Client: The target is a bacterial DUF5678 domain-containing protein, possibly just one domain of it: MSVTAGSASQTIPKSYWQDEQWAFDHYPELVKRYGHRWVAVVNRRVIATSKSSVKAEEQARAKTGRQLPIAVVYVETSWRIYNENC

The starting minibinder is: HLFNYRARLMVPEDGEGGIRRAMLNVTLDGLRMALRRDRDTGEPVLRVFYPDGRYERLRISDDEFDRIIRAIVERHDFDEAIRLMLRLLAQ

Co-folded model of the target and the binder:
């Protein structure tokens, strides 16, 4: 879906970032459950998964009616994580 | 030395493209920064959410992206990585 990528004049909504951040924060759990799939996140919840990012987004949009960009994250099974709280 | 931040860097372990696909999230004094490549164009993008609700998106060079990620991966130097991101916002 190139709509979100081609929206240089549009502001990416905060909800998209919040959902993407949620997925990133819970990535270990997503790996265990969904590995090697695209995960569509709406309102900090996994709404759809698919091996196709387009299908995951379409399913999530159909289930939620969301017209704004939907966060779709690929869940890999092998990541190195570096953390710091200062 | 920077204080009052939280940072998480995720780097795919597989292949020679791991650093390229890295995703870095930083929270510093309410400022939220996310650095990753645009899925469609492959260009590195720094996204910033300010406490007052403002949002900025800044495209950065491959070299700038690489320097930020390698500061953490190679030197475990989050302070350097965050300072580099802040410098980019100030230009």
């Amino acid at each position: 879906m190139s709509v979100t990528a081609g929206s240089a004049s549009q502001t990416i909504p905060k909800s998209y970032w919040q959902d993407e951040q949620w997925a990133f924060d819970h990535y270990p759990e997503l790996v265990k459950r969904y590995g090697h799939r695209w995960v569509a996140v709406v309102n900090r919840r996994v709404i759809a998964t698919s091996k196709s990012s387009v299908k995951a987004e379409e399913q999530a949009r159909a289930k939620t009616g969301r017209q704004l960009p939907i966060a779709v994250v690929y869940v890999e099974t092998s990541w190195r994580i570096y953390n710091e709280n200062c | 030395h920077l204080f009052n931040y939280r940072a998480r860097l995720m780097v795919p372990e597989d292949g020679e493209g791991g650093i390229r696909r890295a995703m870095l999230n930083v929270t510093l004094d309410g400022l939220r920064m996310a650095l990753r490549r645009d899925r469609d164009t492959g260009e590195p993008v720094l996204r910033v959410f300010y406490p007052d609700g403002r949002y900025e998106r800044l495209r950065i060079s491959d070299d700038e992206f690489d320097r930020i990620i390698r500061a953490i991966v190679e030197r475990h130097d989050f302070d350097e990585a965050i300072r580099l991101m802040l410098r980019l916002l100030a230009q």

Consultant: All structures and binding outcomes here are predictions, not measurements.

Client: What does D40E do in round one?

Consultant: Predicted binding stays about the same. Neither acid makes steady contact with the target from this binder loop, so the starting design remains the current lead.

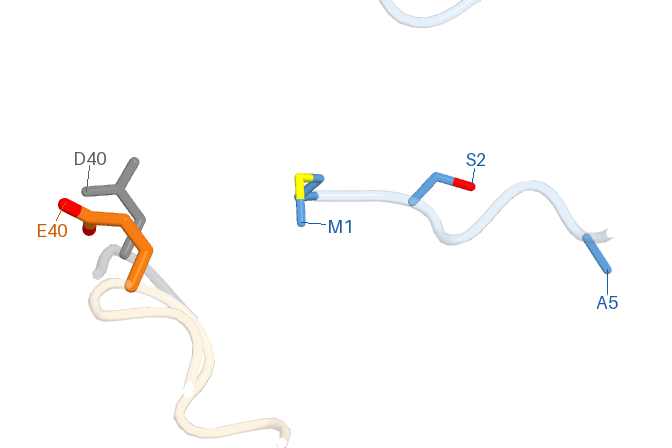
D40E near target Met1, Ser2 and Ala5, with the old side chain gray, the new orange and target residues blue. The close-ups each come from a single predicted structure, whose polar contacts are dashed; the discussion ignores those that don't recur across predictions.

Client: And Y5P with D40G?

Consultant: The pair is predicted to bind worse, with no reliable placement on the target. In the binder's first strand, Tyr5 hydrogen-bonds to target Glu84 and pairs its backbone with Cys86. Proline lacks a backbone NH and may disrupt that pairing, though the loop glycine could contribute.

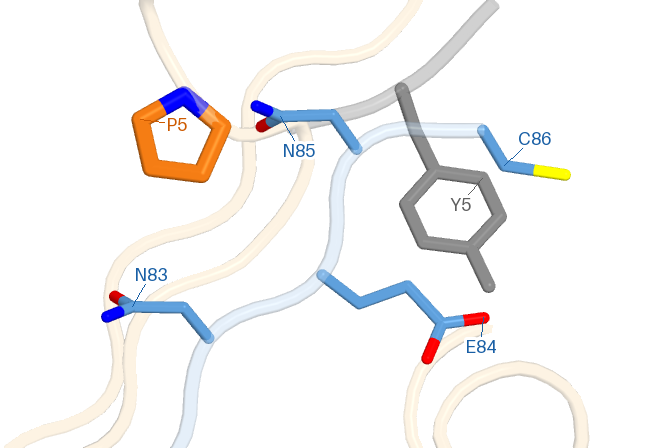
Y5P, overlaid on the earlier pose, beside target Asn83 through Cys86.

Client: What about R8V, L9W and N25T?

Consultant: The prediction hardly moves. Binder Trp9 keeps the first strand's backbone bond to target Tyr82 and also reaches Asn83 and Glu84. However, Val8 gives up arginine's hydrogen bonds to target Asp25 and Asn83, and Thr25, in the second strand, loses target Gln21 and Phe24. Gains and losses may cancel.

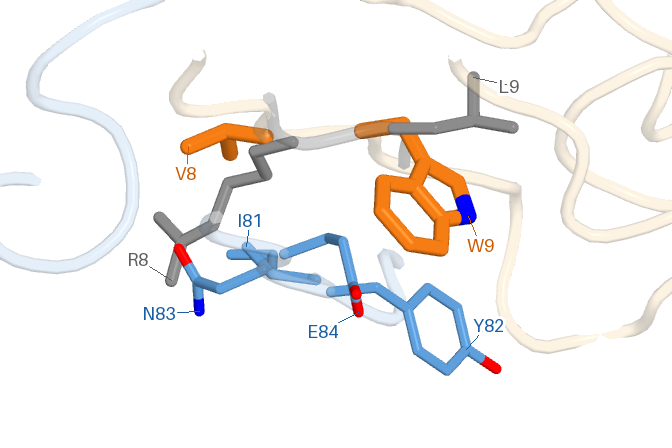
L9W and R8V beside target Ile81 through Glu84.

Client: R6K, A7Y and I72L?

Consultant: This version is predicted to bind worse, and its pose is uncertain. Binder Arg6 originally rests on target Asn85, Ala7 pairs with Glu84, and helical Ile72 touches Tyr82. A bulky tyrosine might crowd the paired strands, but no edit is isolated.

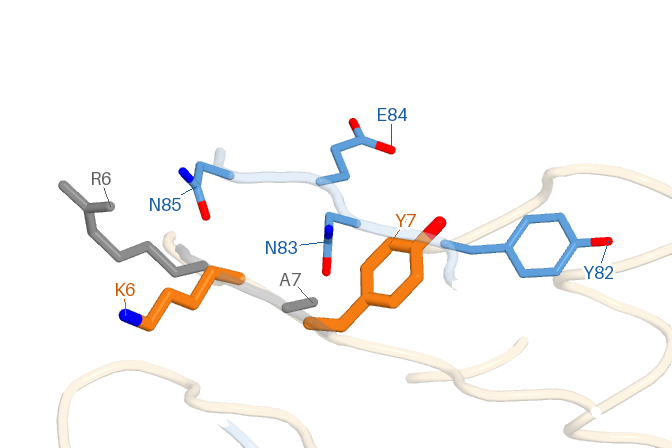
A7Y and R6K beside target Tyr82 through Asn85.

Client: How does F3Y fare?

Consultant: It is predicted to bind much as before. Either ring only grazes target Cys86 from the loop preceding the binder's first strand.

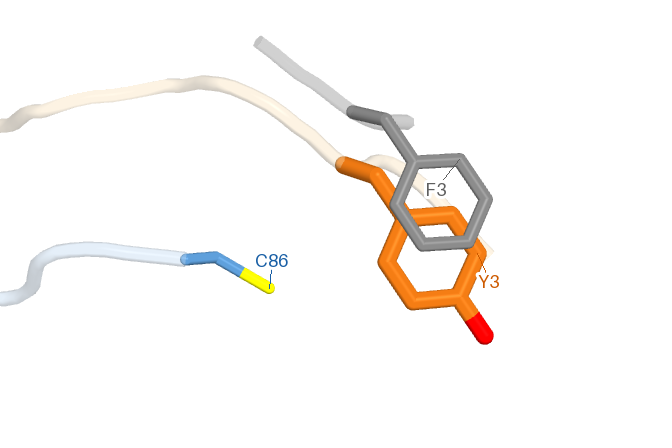
F3Y beside target Cys86.

Client: And E13D?

Consultant: Predicted binding is similar. Just past the binder's first strand, the shorter acid keeps its backbone bond to target Ser78 and adds another hydrogen bond there, but loses contact with Trp79.

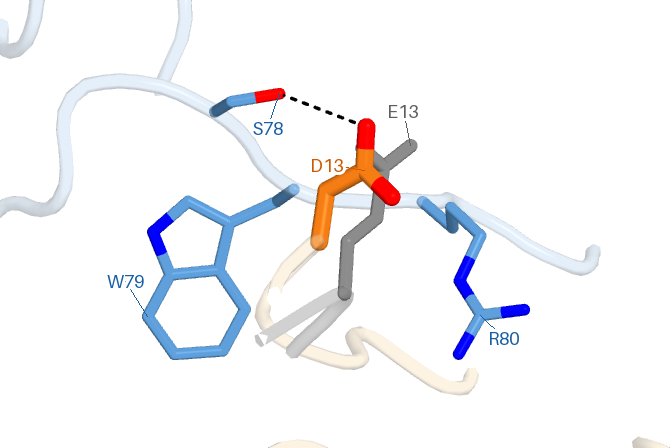
E13D beside target Ser78, Trp79 and Arg80.

Client: E13V instead?

Consultant: There is no real predicted change. Valine lies against target Ser78, Trp79 and Arg80 as glutamate does, though without the backbone bond. The negative charge appears dispensable.

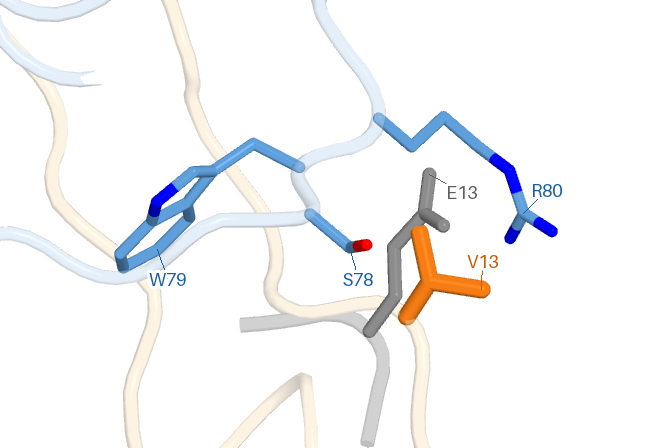
E13V beside target Ser78, Trp79 and Arg80.

Client: What comes of A7V with R36M?

Consultant: They leave predicted binding level. Binder Val7 preserves backbone pairing with target Glu84. In the third strand, Met36 trades arginine's salt bridge with target Glu20 for packing on Phe24. Binder Arg32 gains a bridge to target Asp25, perhaps compensating.

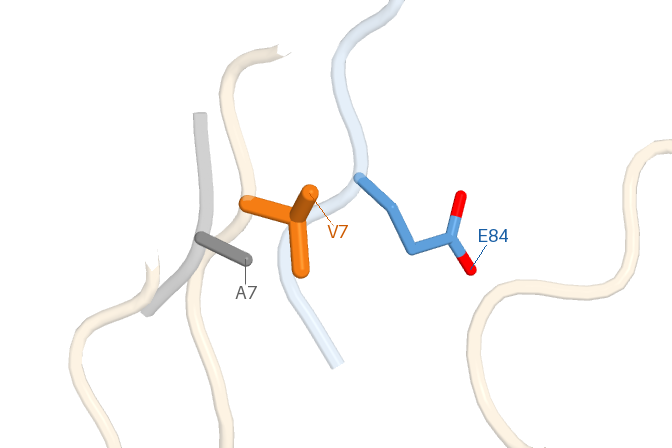
A7V beside target Glu84.

Client: And F3H?

Consultant: It is predicted to bind about equally. Histidine, like phenylalanine, merely brushes target Cys86, so the choice of ring seems unimportant.

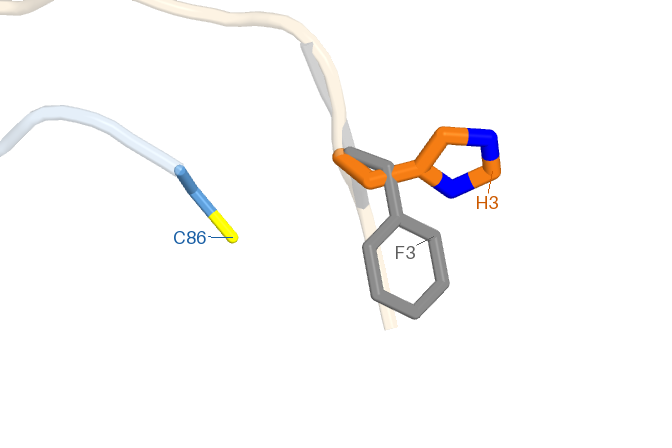
F3H beside target Cys86.

Client: Y55F with V73Q?

Consultant: Predicted binding holds steady. Without its hydroxyl, the ring in the binder's fifth strand moves from target Ile12 to Lys14 and Trp17. Gln73, in the second helix, touches target Tyr82 as valine does.

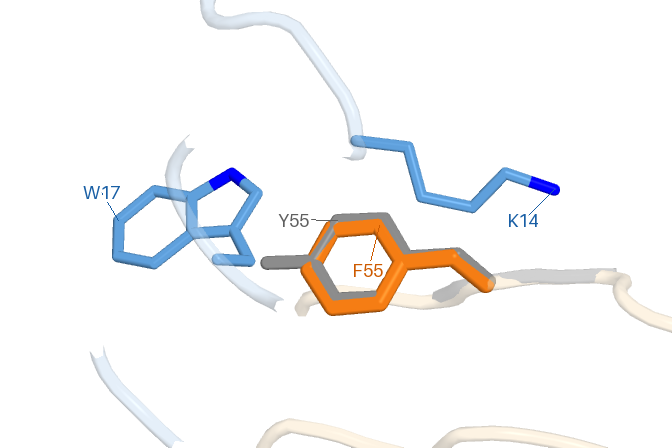
Y55F beside target Lys14 and Trp17.

Client: What about D14H and I72Q?

Consultant: The predicted result is comparable, so the starting design is still the current lead. His14 removes a binder loop acid near target Glu76 and just skims Ser78, while Gln72 keeps the contact with target Tyr82. Relieving that likely repulsion brings no evident net gain.

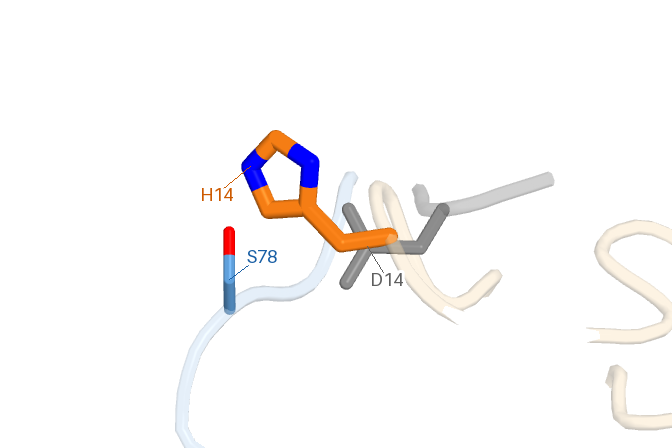
D14H beside target Ser78.

Client: And M10I?

Consultant: It is predicted to bind better and becomes the current lead. From the binder's first strand, isoleucine keeps methionine's packing on target Phe24, Tyr27 and Trp79 but leaves Ile81. Binder Met23 shifts from target Trp79 to Tyr27. The contacts alone don't explain the gain; plausibly, a stiffer, branched side chain suits both the strand and this aromatic patch.

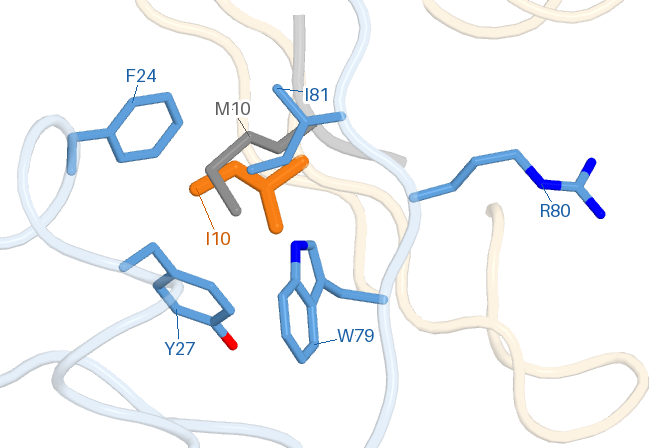
M10I among target Phe24, Tyr27, Trp79, Arg80 and Ile81.

Client: F3Y, Y5N and F78M?

Consultant: Predicted binding matches the current lead, which stays. Binder Tyr3 has no steady contact. Asn5 loses tyrosine's hold on target Glu84 but retains backbone pairing with Cys86, suggesting the backbone matters more. Met78, in the third helix, still covers target Tyr82 and Glu84, though no longer Asn83.

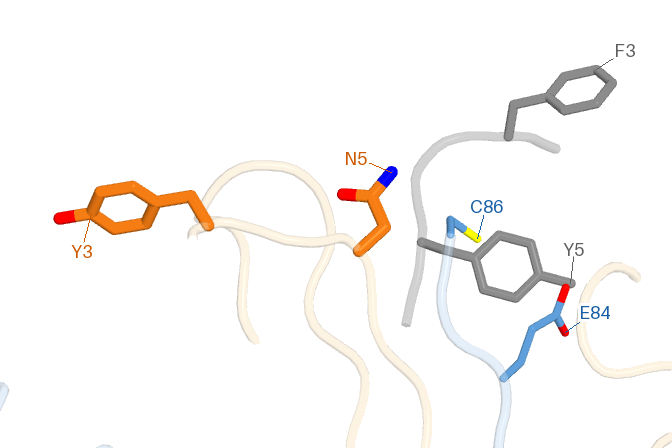
Y5N and F3Y beside target Glu84 and Cys86.

Client: How about R39K, R47A and R57A?

Consultant: Together they are predicted to bind better, and all three are carried forward. In a binder loop, Lys39 keeps arginine's salt bridge to target Glu57 and packing on Trp38 and Ser53, adding Met1, Ser2 and Val72. The other arginines, in the fourth and fifth strands, hardly reach the target; Ala47 now packs on target Trp17, while Ala57 grazes Gly6, Ser7 and Gln10. Trimming long side chains may let the target settle closer, but the credit cannot be divided.

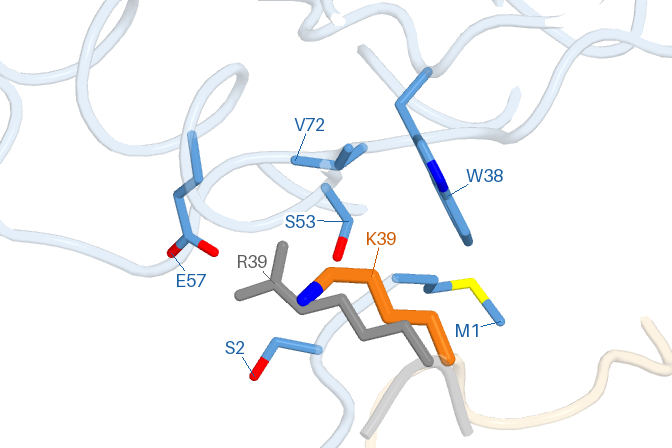
R39K among target Met1, Ser2, Trp38, Ser53, Glu57 and Val72.

Client: R21A with F49V?

Consultant: Predicted binding is far worse, and no dependable pose emerges. In the current lead, Arg21 in the first helix forms a salt bridge with target Glu76, and Phe49 in the fourth strand packs on target Trp17. Alanine removes the charge and valine shortens the reach; either could be responsible.

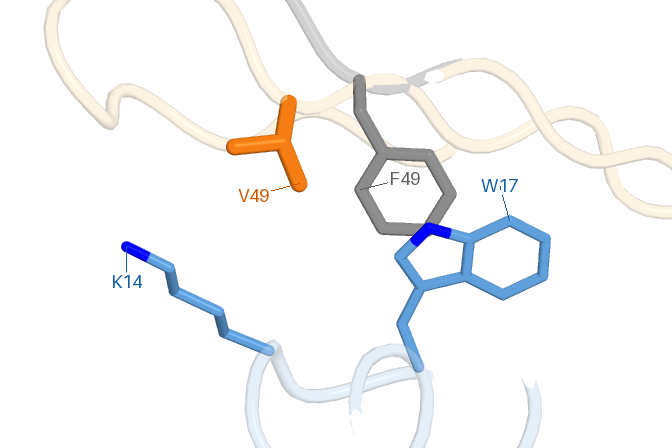
F49V beside target Lys14 and Trp17.

Client: And R8V with R36H?

Consultant: This pair is predicted to bind much worse, without a trustworthy pose. Binder Arg8 packs on target Phe24 and Ile81 and hydrogen-bonds to Asn83, while Arg36 bridges to target Glu20 and touches Met1 and Phe24. Each arginine is replaceable in an earlier round, so the cause may be their joint loss, histidine itself or the altered background.

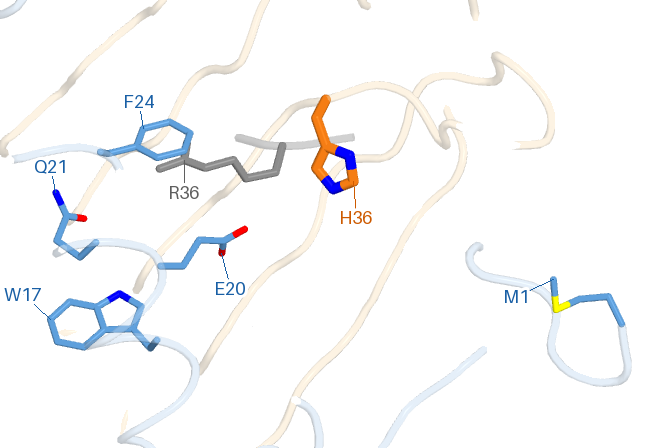
R36H near target Met1, Trp17, Glu20, Gln21 and Phe24.

Client: What do I10M, K39R and I72M do?

Consultant: The design is predicted to bind far worse, and its pose shifts. Binder Met10 regains target Ile81 but loses Tyr27 and keeps Phe24 and Trp79. Arg39 only skims target Ile70 and Val72, without lysine's bridge to Glu57, and Met72 lets go of target Tyr82. The reversions undo edits from earlier gains, but the shift obscures each edit's part.

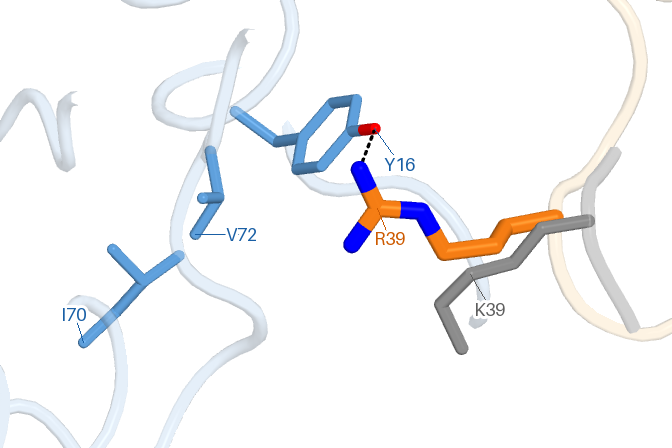
K39R near target Tyr16, Ile70 and Val72.

Client: And A34F with F49R?

Consultant: They are predicted to bind far better, and both join the current lead. In the binder's third strand, Ala34 scarcely reaches target Gln21, whereas Phe34 spreads across Trp17, Glu20, Gln21 and Phe24. Arg49 retains phenylalanine's contact with target Trp17, where a positive charge could suit the aromatic ring. Binder Arg32 also gains packing on Trp17, a hydrogen bond to Gln21 and a salt bridge to Asp25. Fuller coverage of this target helix probably helps, although neither edit appears alone.

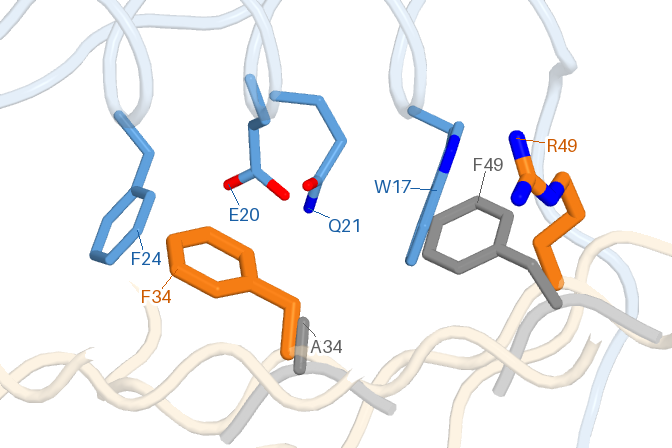
A34F and F49R beside target Trp17, Glu20, Gln21 and Phe24.

Client: Which design is best overall?

Consultant: That one, predicted to bind far better than the start, with a confidently modelled interface. It carries M10I, A34F, R39K, R47A, F49R and R57A: HLFNYRARLIVPEDGEGGIRRAMLNVTLDGLRMFLRRDKDTGEPVLAVRYPDGRYEALRISDDEFDRIIRAIVERHDFDEAIRLMLRLLAQ

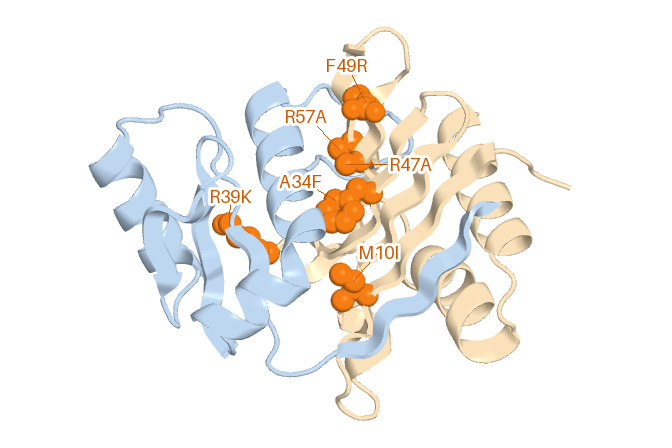
The final complex, with the target pale blue, the binder pale orange and changed side chains as orange spheres.

Client: What does this target want from a binder?

Consultant: The predictions favor a binder strand, residues 4 to 11, whose backbone pairs with target Arg80 through Cys86. Branched, hydrophobic Ile10 suits target Phe24, Tyr27 and Trp79, while binder Leu9, Val11, Ile72, Val73 and Phe78 surround target Tyr82, with some tolerance for substitution.

Around target Trp17, they favor the combination of aromatic Phe34, long, positive Arg49 and small Ala47, with Ala57 lying against target Gln10 and Ile12. Positive binder residues meet the target's acids: Arg21 with Glu76, Arg32 with Asp25, Arg36 with Glu20 and Lys39 with Glu57.

The edits tried at binder positions 3 and 13 make little predicted difference. Proline at 5 and a bulky ring at 7 look risky, as do shrinking 21 and 49 together or replacing both arginines at 8 and 36, though these warnings all rest on combined edits.